Interviewer: The target is a probable Fe(2+)-trafficking protein from Francisella tularensis subsp. holarctica, and the binder is a nanobody.

Target sequence: MTKVFCKKYHQELDAIPFQPLPGELGKKIHNEISNKAWQAWLAHQTILINEYRLNLIEPKAKEFLKEEMYKFLFEGKEEKPEQFSEI

Starting nanobody: QVQLVESGGGLVQAGGSLRLSCAASGATSSLYMMTWFRQAPGKEREFVAAVEVEDGTTTYLPSVKGRFTISRDNAKNTVYLQMSSLKPEDTAVYYCGGIEVLDSDYIVTREYWGQGTQVTVSS

This is the structural model for those sequences.
Amino acid sequence: MTKVFCKKYHQELDAIPFQPLPGELGKKIHNEISNKAWQAWLAHQTILINEYRLNLIEPKAKEFLKEEMYKFLFEGKEEKPEQFSEI
Amino acid sequence: QVQLVESGGGLVQAGGSLRLSCAASGATSSLYMMTWFRQAPGKEREFVAAVEVEDGTTTYLPSVKGRFTISRDNAKNTVYLQMSSLKPEDTAVYYCGGIEVLDSDYIVTREYWGQGTQVTVSS
Repeated sequence: MTKVFCKKYHQELDAIPFQPLPGELGKKIHNEISNKAWQAWLAHQTILINEYRLNLIEPKAKEFLKEEMYKFLFEGKEEKPEQFSEI
Repeated sequence: QVQLVESGGGLVQAGGSLRLSCAASGATSSLYMMTWFRQAPGKEREFVAAVEVEDGTTTYLPSVKGRFTISRDNAKNTVYLQMSSLKPEDTAVYYCGGIEVLDSDYIVTREYWGQGTQVTVSS
């Protein structure tokens, strides 16, 4: 029911109903990211862990996931559909 | 791995009360949040209440605030939903949820769900 202006989708959408992560990053996500975007990230996170067979004990795996989360939620490069380009 | 098992659902008349329980077992030490969601027939799953494991901070769906209370028994790894002043629109399957934080930087989470318990409120 509560709305947030989602930084990923650039529109007002339903907020995440509670703070999704502890700490200041969790507060930022709660304030700036919709529930739709968060659920999409959780699904994407699962894919990344499985596809890259990440070991969450390893610092590189955690750094990779942290970078991917930030890019997914906040720095998405919009690649517009090439509707006018054939093939 | 965390297992969640709900209980306490049933049939109750409007204005009545029920107490739902959700027992958490397994590797529960990394749980960050425990939640209740509900799903009525033909509707999407709806957030009801949440409690942070560490500090007890609670959050509620506005339409149930003042009627429902979420609480946790730390000794038993059990979360409760005390429901009072029940209305027919509270009829749903109630799901217990859990969020585990898997890493020391608090970035990676895993969600767990129970199988649900039916609550039916007759008019």

Where is the site?

Designer: It combines a target loop, P17 to P22, with helical residues including L42, Q45, K62, L65 and K66, and the loop residue L56. The nanobody's CDR1, CDR2 and framework meet the first loop, while CDR3 also reaches the helices. Numbering is sequential along each chain. All structures here are models, so every effect on binding is predicted rather than measured.

Interviewer: The starting design is the current lead, and every replacement is in the nanobody. What about E111D, in CDR3, where the glutamate rests against target L42?

Designer: Predicted binding is essentially unchanged. The shorter aspartate makes no lasting contact. Elsewhere, the backbone of binder I107 gains a hydrogen bond to target Q45, and binder L102 leaves target L56. The L42 contact seems dispensable or compensated, and we keep E111.

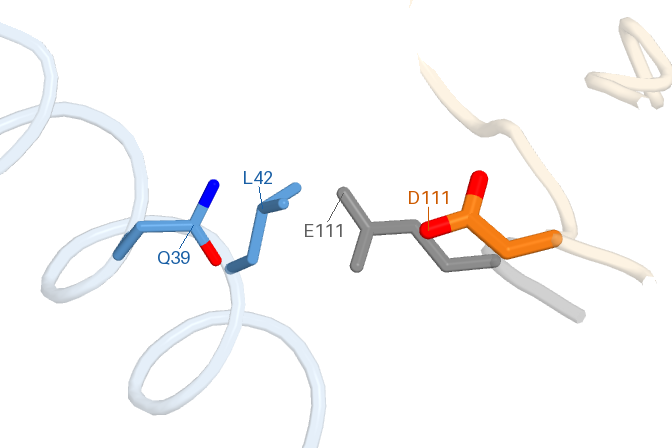
E111D near target Q39 and L42, with the old side chain gray, the new one orange and target residues blue. Throughout, dashed lines are the polar contacts of just the one model drawn; the text follows the consensus of the predictions, so the two can differ.

Interviewer: Take A50M with I107H. A50, in CDR2, touches target F18, and I107, in CDR3, lies against target K66 and M69.

Designer: The pair is predicted to weaken binding greatly, and no reliable bound arrangement emerges. Methionine might crowd F18, or histidine might suit a nonpolar contact poorly, but their effects can't be separated. Neither is kept.

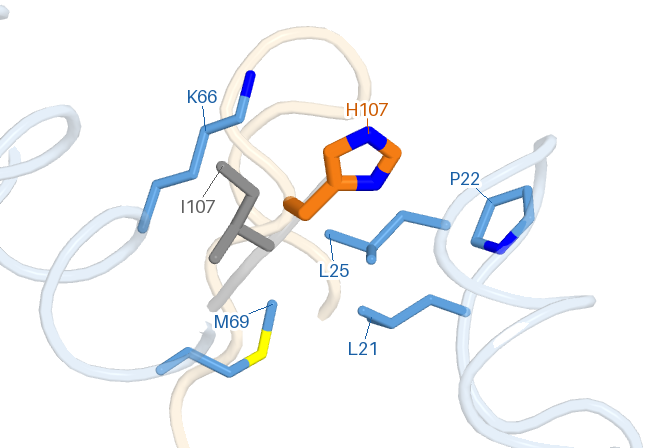
I107H with target L21, P22, L25, K66 and M69.

Interviewer: And T59Y? This CDR2 threonine only grazes target P17 and F18.

Designer: It is expected to enhance affinity substantially. The tyrosine settles against F18, although binder L102 loses touch with target L56. A broad aromatic ring probably covers more of the phenylalanine than threonine can. This design becomes the current lead.

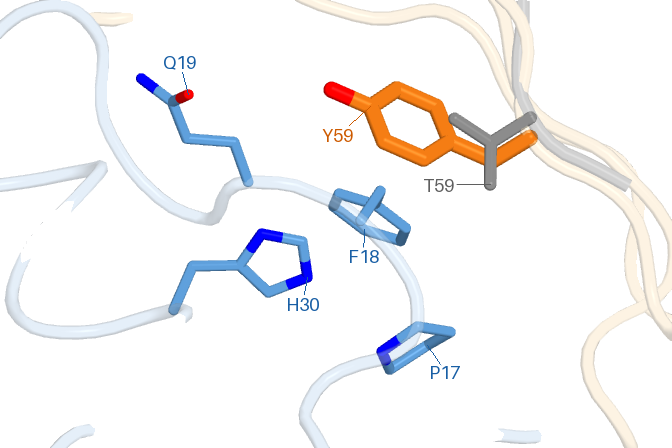
T59Y with target P17, F18, Q19 and H30.

Interviewer: In CDR1, Y32 hydrogen-bonds to the backbone of target Q19 and L21 and leans on L21 and P22. What does Y32Q do?

Designer: The modelled interaction gets much weaker, with no dependable placement of the nanobody. Glutamine can form hydrogen bonds, so that ability alone seems insufficient without a ring to lie against the loop. Y32 stays.

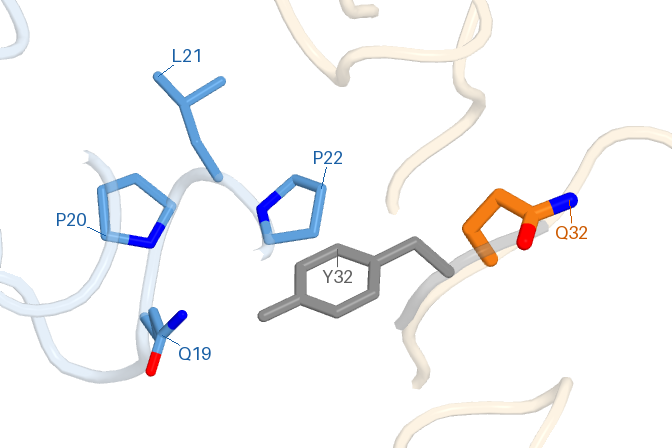
Y32Q with target Q19, P20, L21 and P22.

Interviewer: How about T35V, another CDR1 position, where threonine contacts target F18?

Designer: Expected affinity holds about level. Valine has nearly the same shape and keeps the F18 contact, suggesting that the hydroxyl matters little. The current lead retains T35.

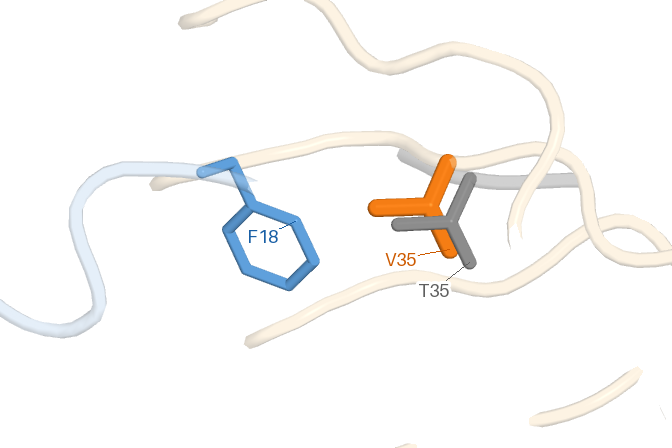
T35V beside target F18.

Interviewer: Consider D103E with V108E, both in CDR3. In the current lead, D103 brushes target K62, and V108 lightly touches target Q45, L56 and L65.

Designer: Together they are expected to reduce affinity. E103 has no persistent partner, E108 rests on L56, and binder I107 picks up target W41. A carboxylate among leucines may be costly, though either replacement could be responsible. Both are dropped.

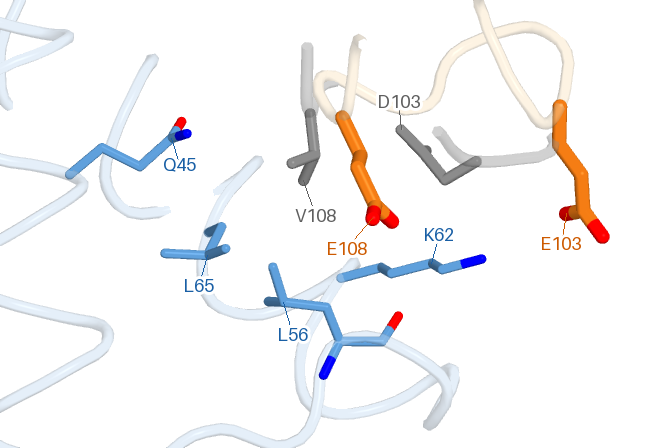
V108E and D103E with target Q45, L56, K62 and L65.

Interviewer: What of Y32D with Y106W? Y32 holds the target's Q19 to P22 stretch, while Y106, in CDR3, has no stable contact in the current lead.

Designer: This design is predicted to diminish binding sharply, and its bound position is uncertain. Losing the ring at 32 is a plausible cause, given Y32Q, but the bulky tryptophan could contribute. We carry neither forward.

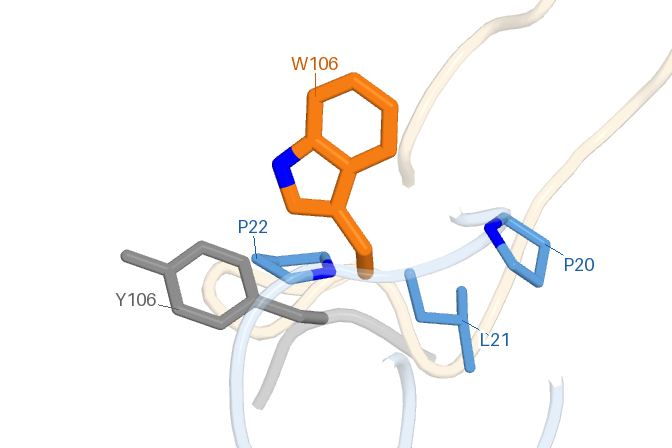
Y106W with target P20, L21 and P22.

Interviewer: L102, in CDR3, now has no lasting contact with the target. What happens with L102S?

Designer: The modelled interaction gets stronger. Serine makes no lasting contact either, but its neighbours shift. Binder I107 gains target K62 and gives up M69, while binder V108 meets target L42 and forms a backbone hydrogen bond to Q45. A small polar residue may let CDR3 settle better against the helices. This is now the current lead.

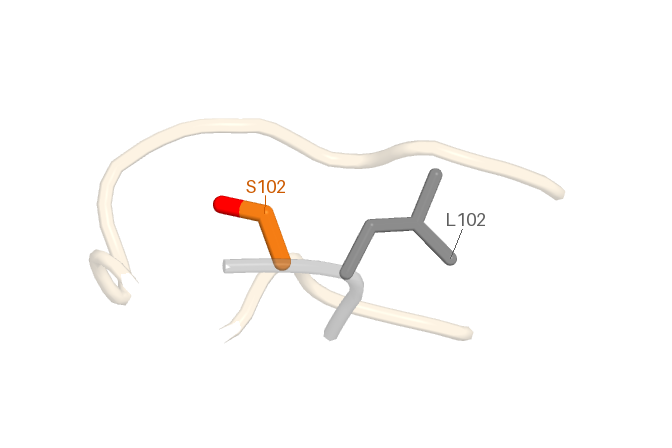
L102S, with no target residue close enough to be drawn.

Interviewer: And Y32E, replacing the tyrosine that bonds to the backbone of target Q19 and L21?

Designer: That is expected to reduce affinity severely, and the models offer no trustworthy complex. Glutamate has no ring and, when charged, cannot donate a side-chain hydrogen bond, so it probably fills neither of tyrosine's roles. It is set aside.

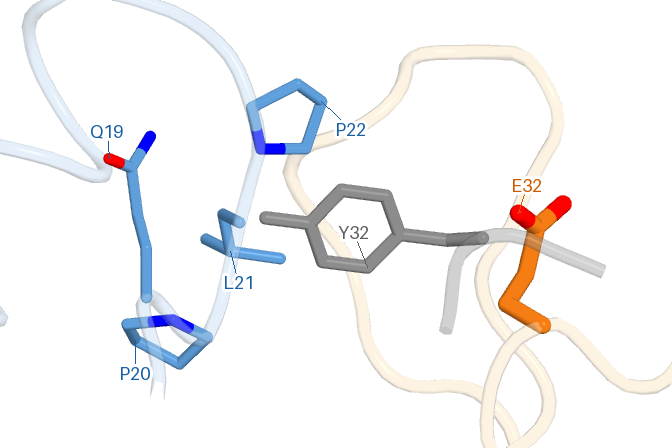
Y32E with target Q19, P20, L21 and P22.

Interviewer: What about Y32R, a positive charge in place of that same ring against target L21 and P22?

Designer: It is predicted to weaken binding greatly, again without a credible docked structure. Arginine is a good donor, but long and flexible. With neutral, negative and positive replacements faring alike, shape looks more important than charge. Tyrosine remains.

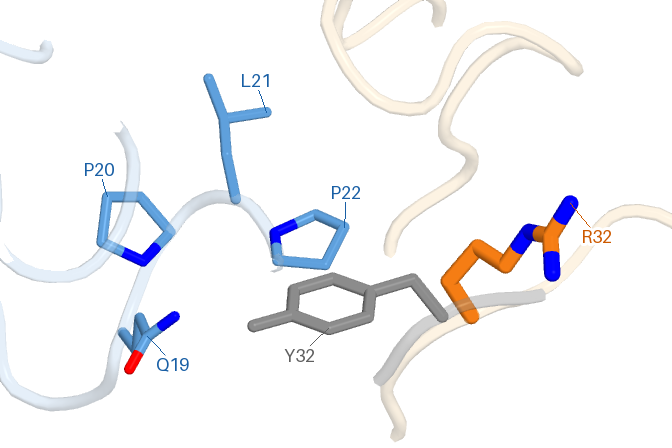
Y32R with target Q19, P20, L21 and P22.

Interviewer: Suppose Y32I comes with D105G. Y32 has its usual hold on the target loop, and D105, in CDR3, touches target P22.

Designer: The modelled interaction gets far weaker, and no convincing binding mode appears. Isoleucine is hydrophobic but neither flat nor able to hydrogen-bond through its side chain. That could explain the loss, though this design can't isolate the glycine's effect. The pair is discarded.

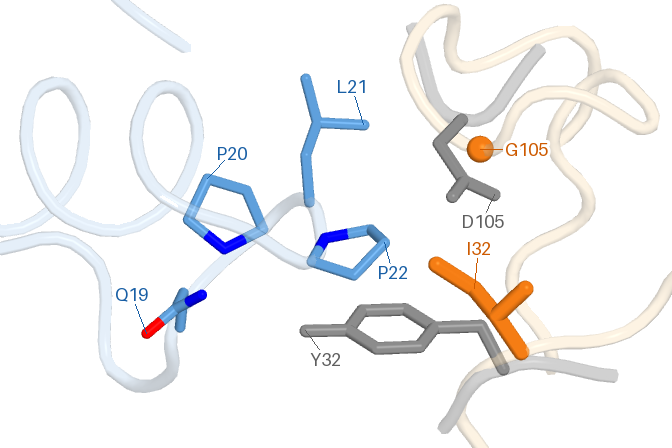
Y32I and D105G with target Q19, P20, L21 and P22.

Interviewer: How do V101L and Y106L fare together? In CDR3, V101 lies against target L21 and P22, and Y106 now against target K66.

Designer: Predicted affinity stays about the same. Both leucines keep those partners, and binder Y32 adds target P20. These positions seem to allow some variety in nonpolar shape, unless opposing effects cancel. The current lead stands.

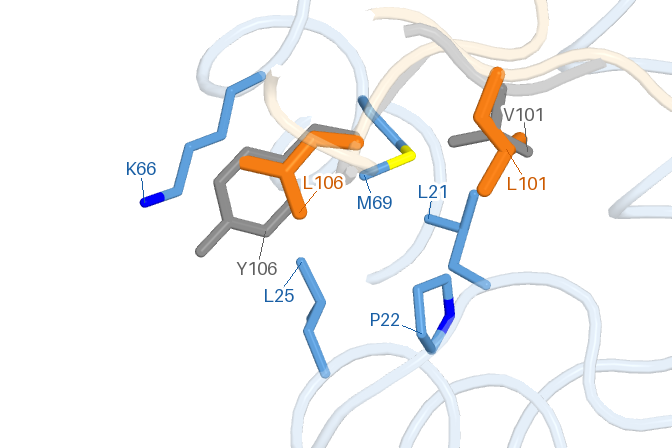
Y106L and V101L with target L21, P22, L25, K66 and M69.

Interviewer: Y59T restores the starting residue where tyrosine sits against target F18. What follows?

Designer: It is predicted to diminish binding. Threonine still touches F18, and binder F37 gains a contact there, so the list of partners doesn't explain the drop. Presumably the larger ring covers F18 better, consistent with T59Y. We keep Y59.

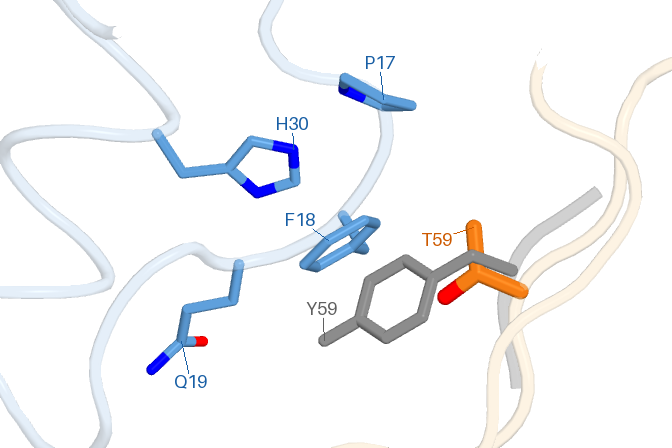
Y59T with target P17, F18, Q19 and H30.

Interviewer: And E52S, in CDR2, where the glutamate just skims target Q19?

Designer: The modelled interaction is much as before. Serine has no regular contact with the target, suggesting that the light touch on Q19 contributes little. E52 stays in place.

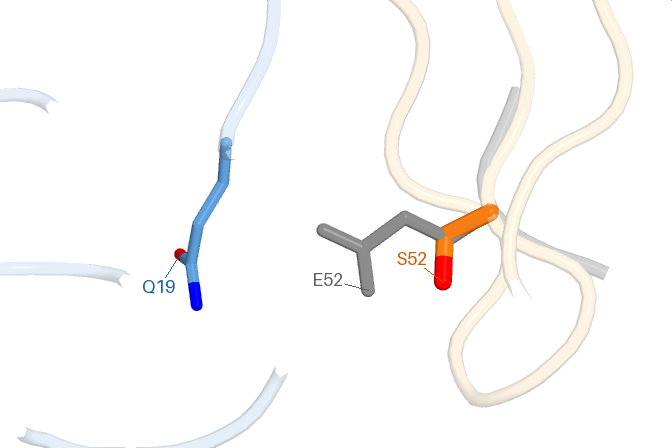
E52S beside target Q19.

Interviewer: What about D105G with Y106R? D105 rests on target P22, and Y106 on target K66.

Designer: The combination is predicted to boost binding. G105 only brushes target L21 and P22, while R106 lies against K66, putting like charges close together. Those contacts don't explain the gain. Glycine might let the loop adjust, and arginine's long chain can cover nonpolar surface, but neither can be credited alone. Both enter the current lead.

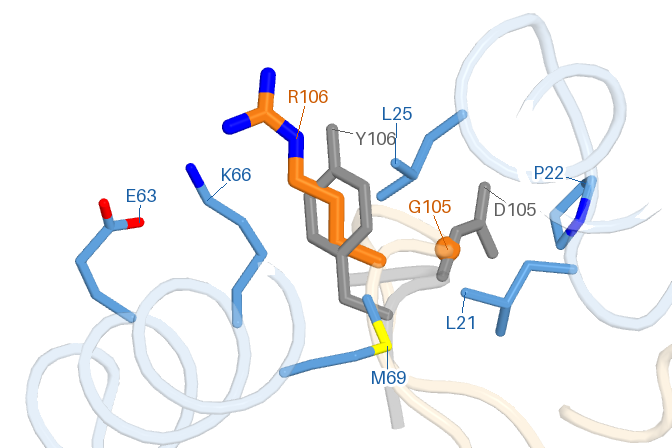
Y106R and D105G with target L21, P22, L25, E63, K66 and M69.

Interviewer: S102 now makes glancing contact with target K62. What does S102N do?

Designer: It is expected to reduce affinity. Asparagine touches K62 just as lightly, so the contacts give no explanation. Since serine outperforms both leucine and asparagine, small size may matter more than polarity here. S102 is retained.

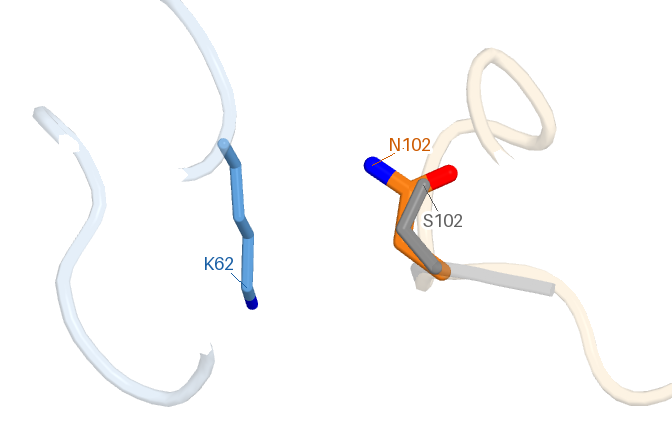
S102N beside target K62.

Interviewer: Take Y32S with V108F. Y32 bonds to the target loop's backbone and covers P20, L21 and P22. V108 touches target L42, and its backbone bonds to Q45.

Designer: The modelled interaction gets much weaker, leaving the nanobody's placement unresolved. Serine removes the ring, and phenylalanine may crowd the helix, but the pair can't show how much each matters. Neither goes forward.

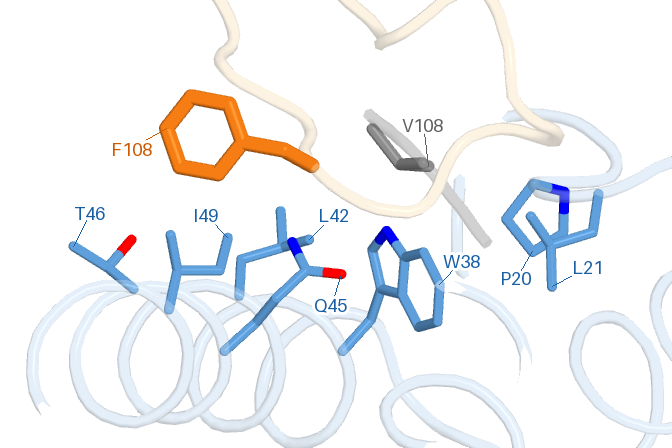
V108F with target P20, L21, W38, L42, Q45, T46 and I49.

Interviewer: And Y32S alone, replacing that ring over target P20, L21 and P22?

Designer: It is predicted to weaken binding greatly, also with no reliable complex. Serine's hydroxyl probably can't reach where tyrosine's does, and little remains to cover the prolines. This replacement is enough to account for the previous loss, leaving V108F's own effect unknown. Y32 is kept.

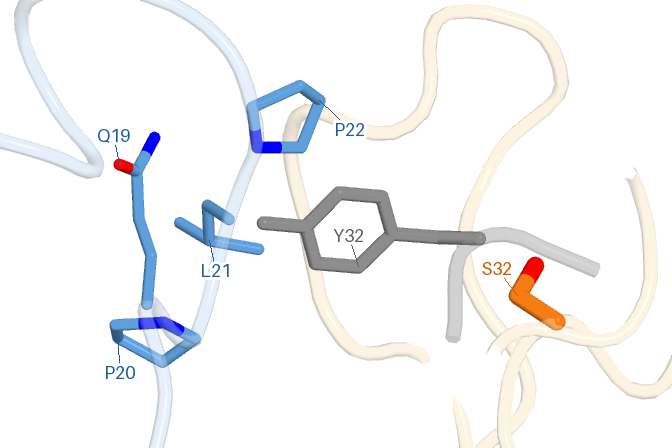
Y32S with target Q19, P20, L21 and P22.

Interviewer: What about Y32H, exchanging the tyrosine that bonds to target Q19 and L21 and covers P20 to P22?

Designer: Expected affinity is about unchanged. Histidine keeps the hydrogen bond to the Q19 backbone and the packing against L21 and P22, though not the L21 bond or the P20 contact. A flat aromatic ring that can donate a hydrogen bond seems to be what the other replacements lack. The current lead keeps tyrosine.

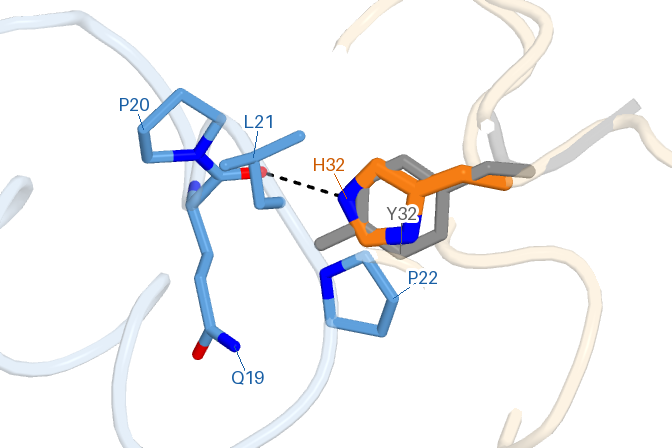
Y32H with target Q19, P20, L21 and P22.

Interviewer: Which design is best overall?

Designer: The one carrying T59Y, L102S, D105G and Y106R. It is predicted to bind far more strongly than the start, and its interface is modelled with confidence, though actual binding is unknown.

Final sequence: QVQLVESGGGLVQAGGSLRLSCAASGATSSLYMMTWFRQAPGKEREFVAAVEVEDGTTYYLPSVKGRFTISRDNAKNTVYLQMSSLKPEDTAVYYCGGIEVSDSGRIVTREYWGQGTQVTVSS

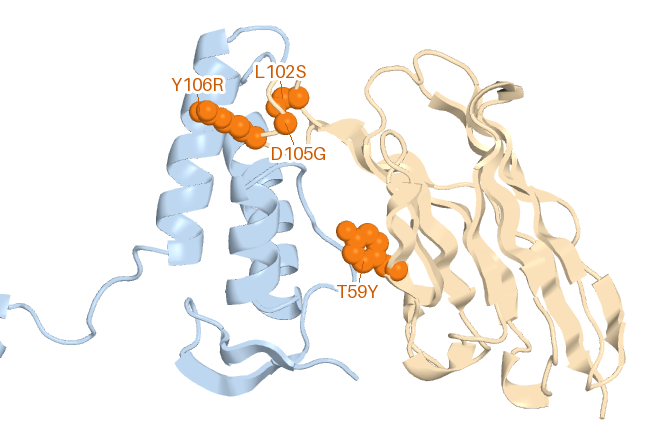
The whole final complex, with the target pale blue, the binder pale orange and side chains that differ from the start as orange spheres.

Interviewer: So what does this target want from a binder?

Designer: The predictions favor a close hold on its P17 to P22 loop. Binder position 32 wants an aromatic ring able to hydrogen-bond to that backbone, either tyrosine or histidine. Target F18 is surrounded by binder M33, T35, F47, A50, Y59 and I99, with tyrosine preferred to threonine at 59 and valine tolerated at 35. Binder V101 adds nonpolar cover for target P22.

Toward the helices, the predictions favor a small serine at binder position 102, and G105 and R106 as a pair. In the best model, binder D103 forms a salt bridge with target K62, and nonpolar I107 lies against K62, L65 and K66. Binder V108 meets target L42 and bonds to Q45 through its backbone, while T109 touches L56.

Above all, the predictions argue against nonaromatic residues at binder position 32. They also disfavor leucine or asparagine at 102, and the pairs A50M with I107H and D103E with V108E, whose individual effects remain unresolved.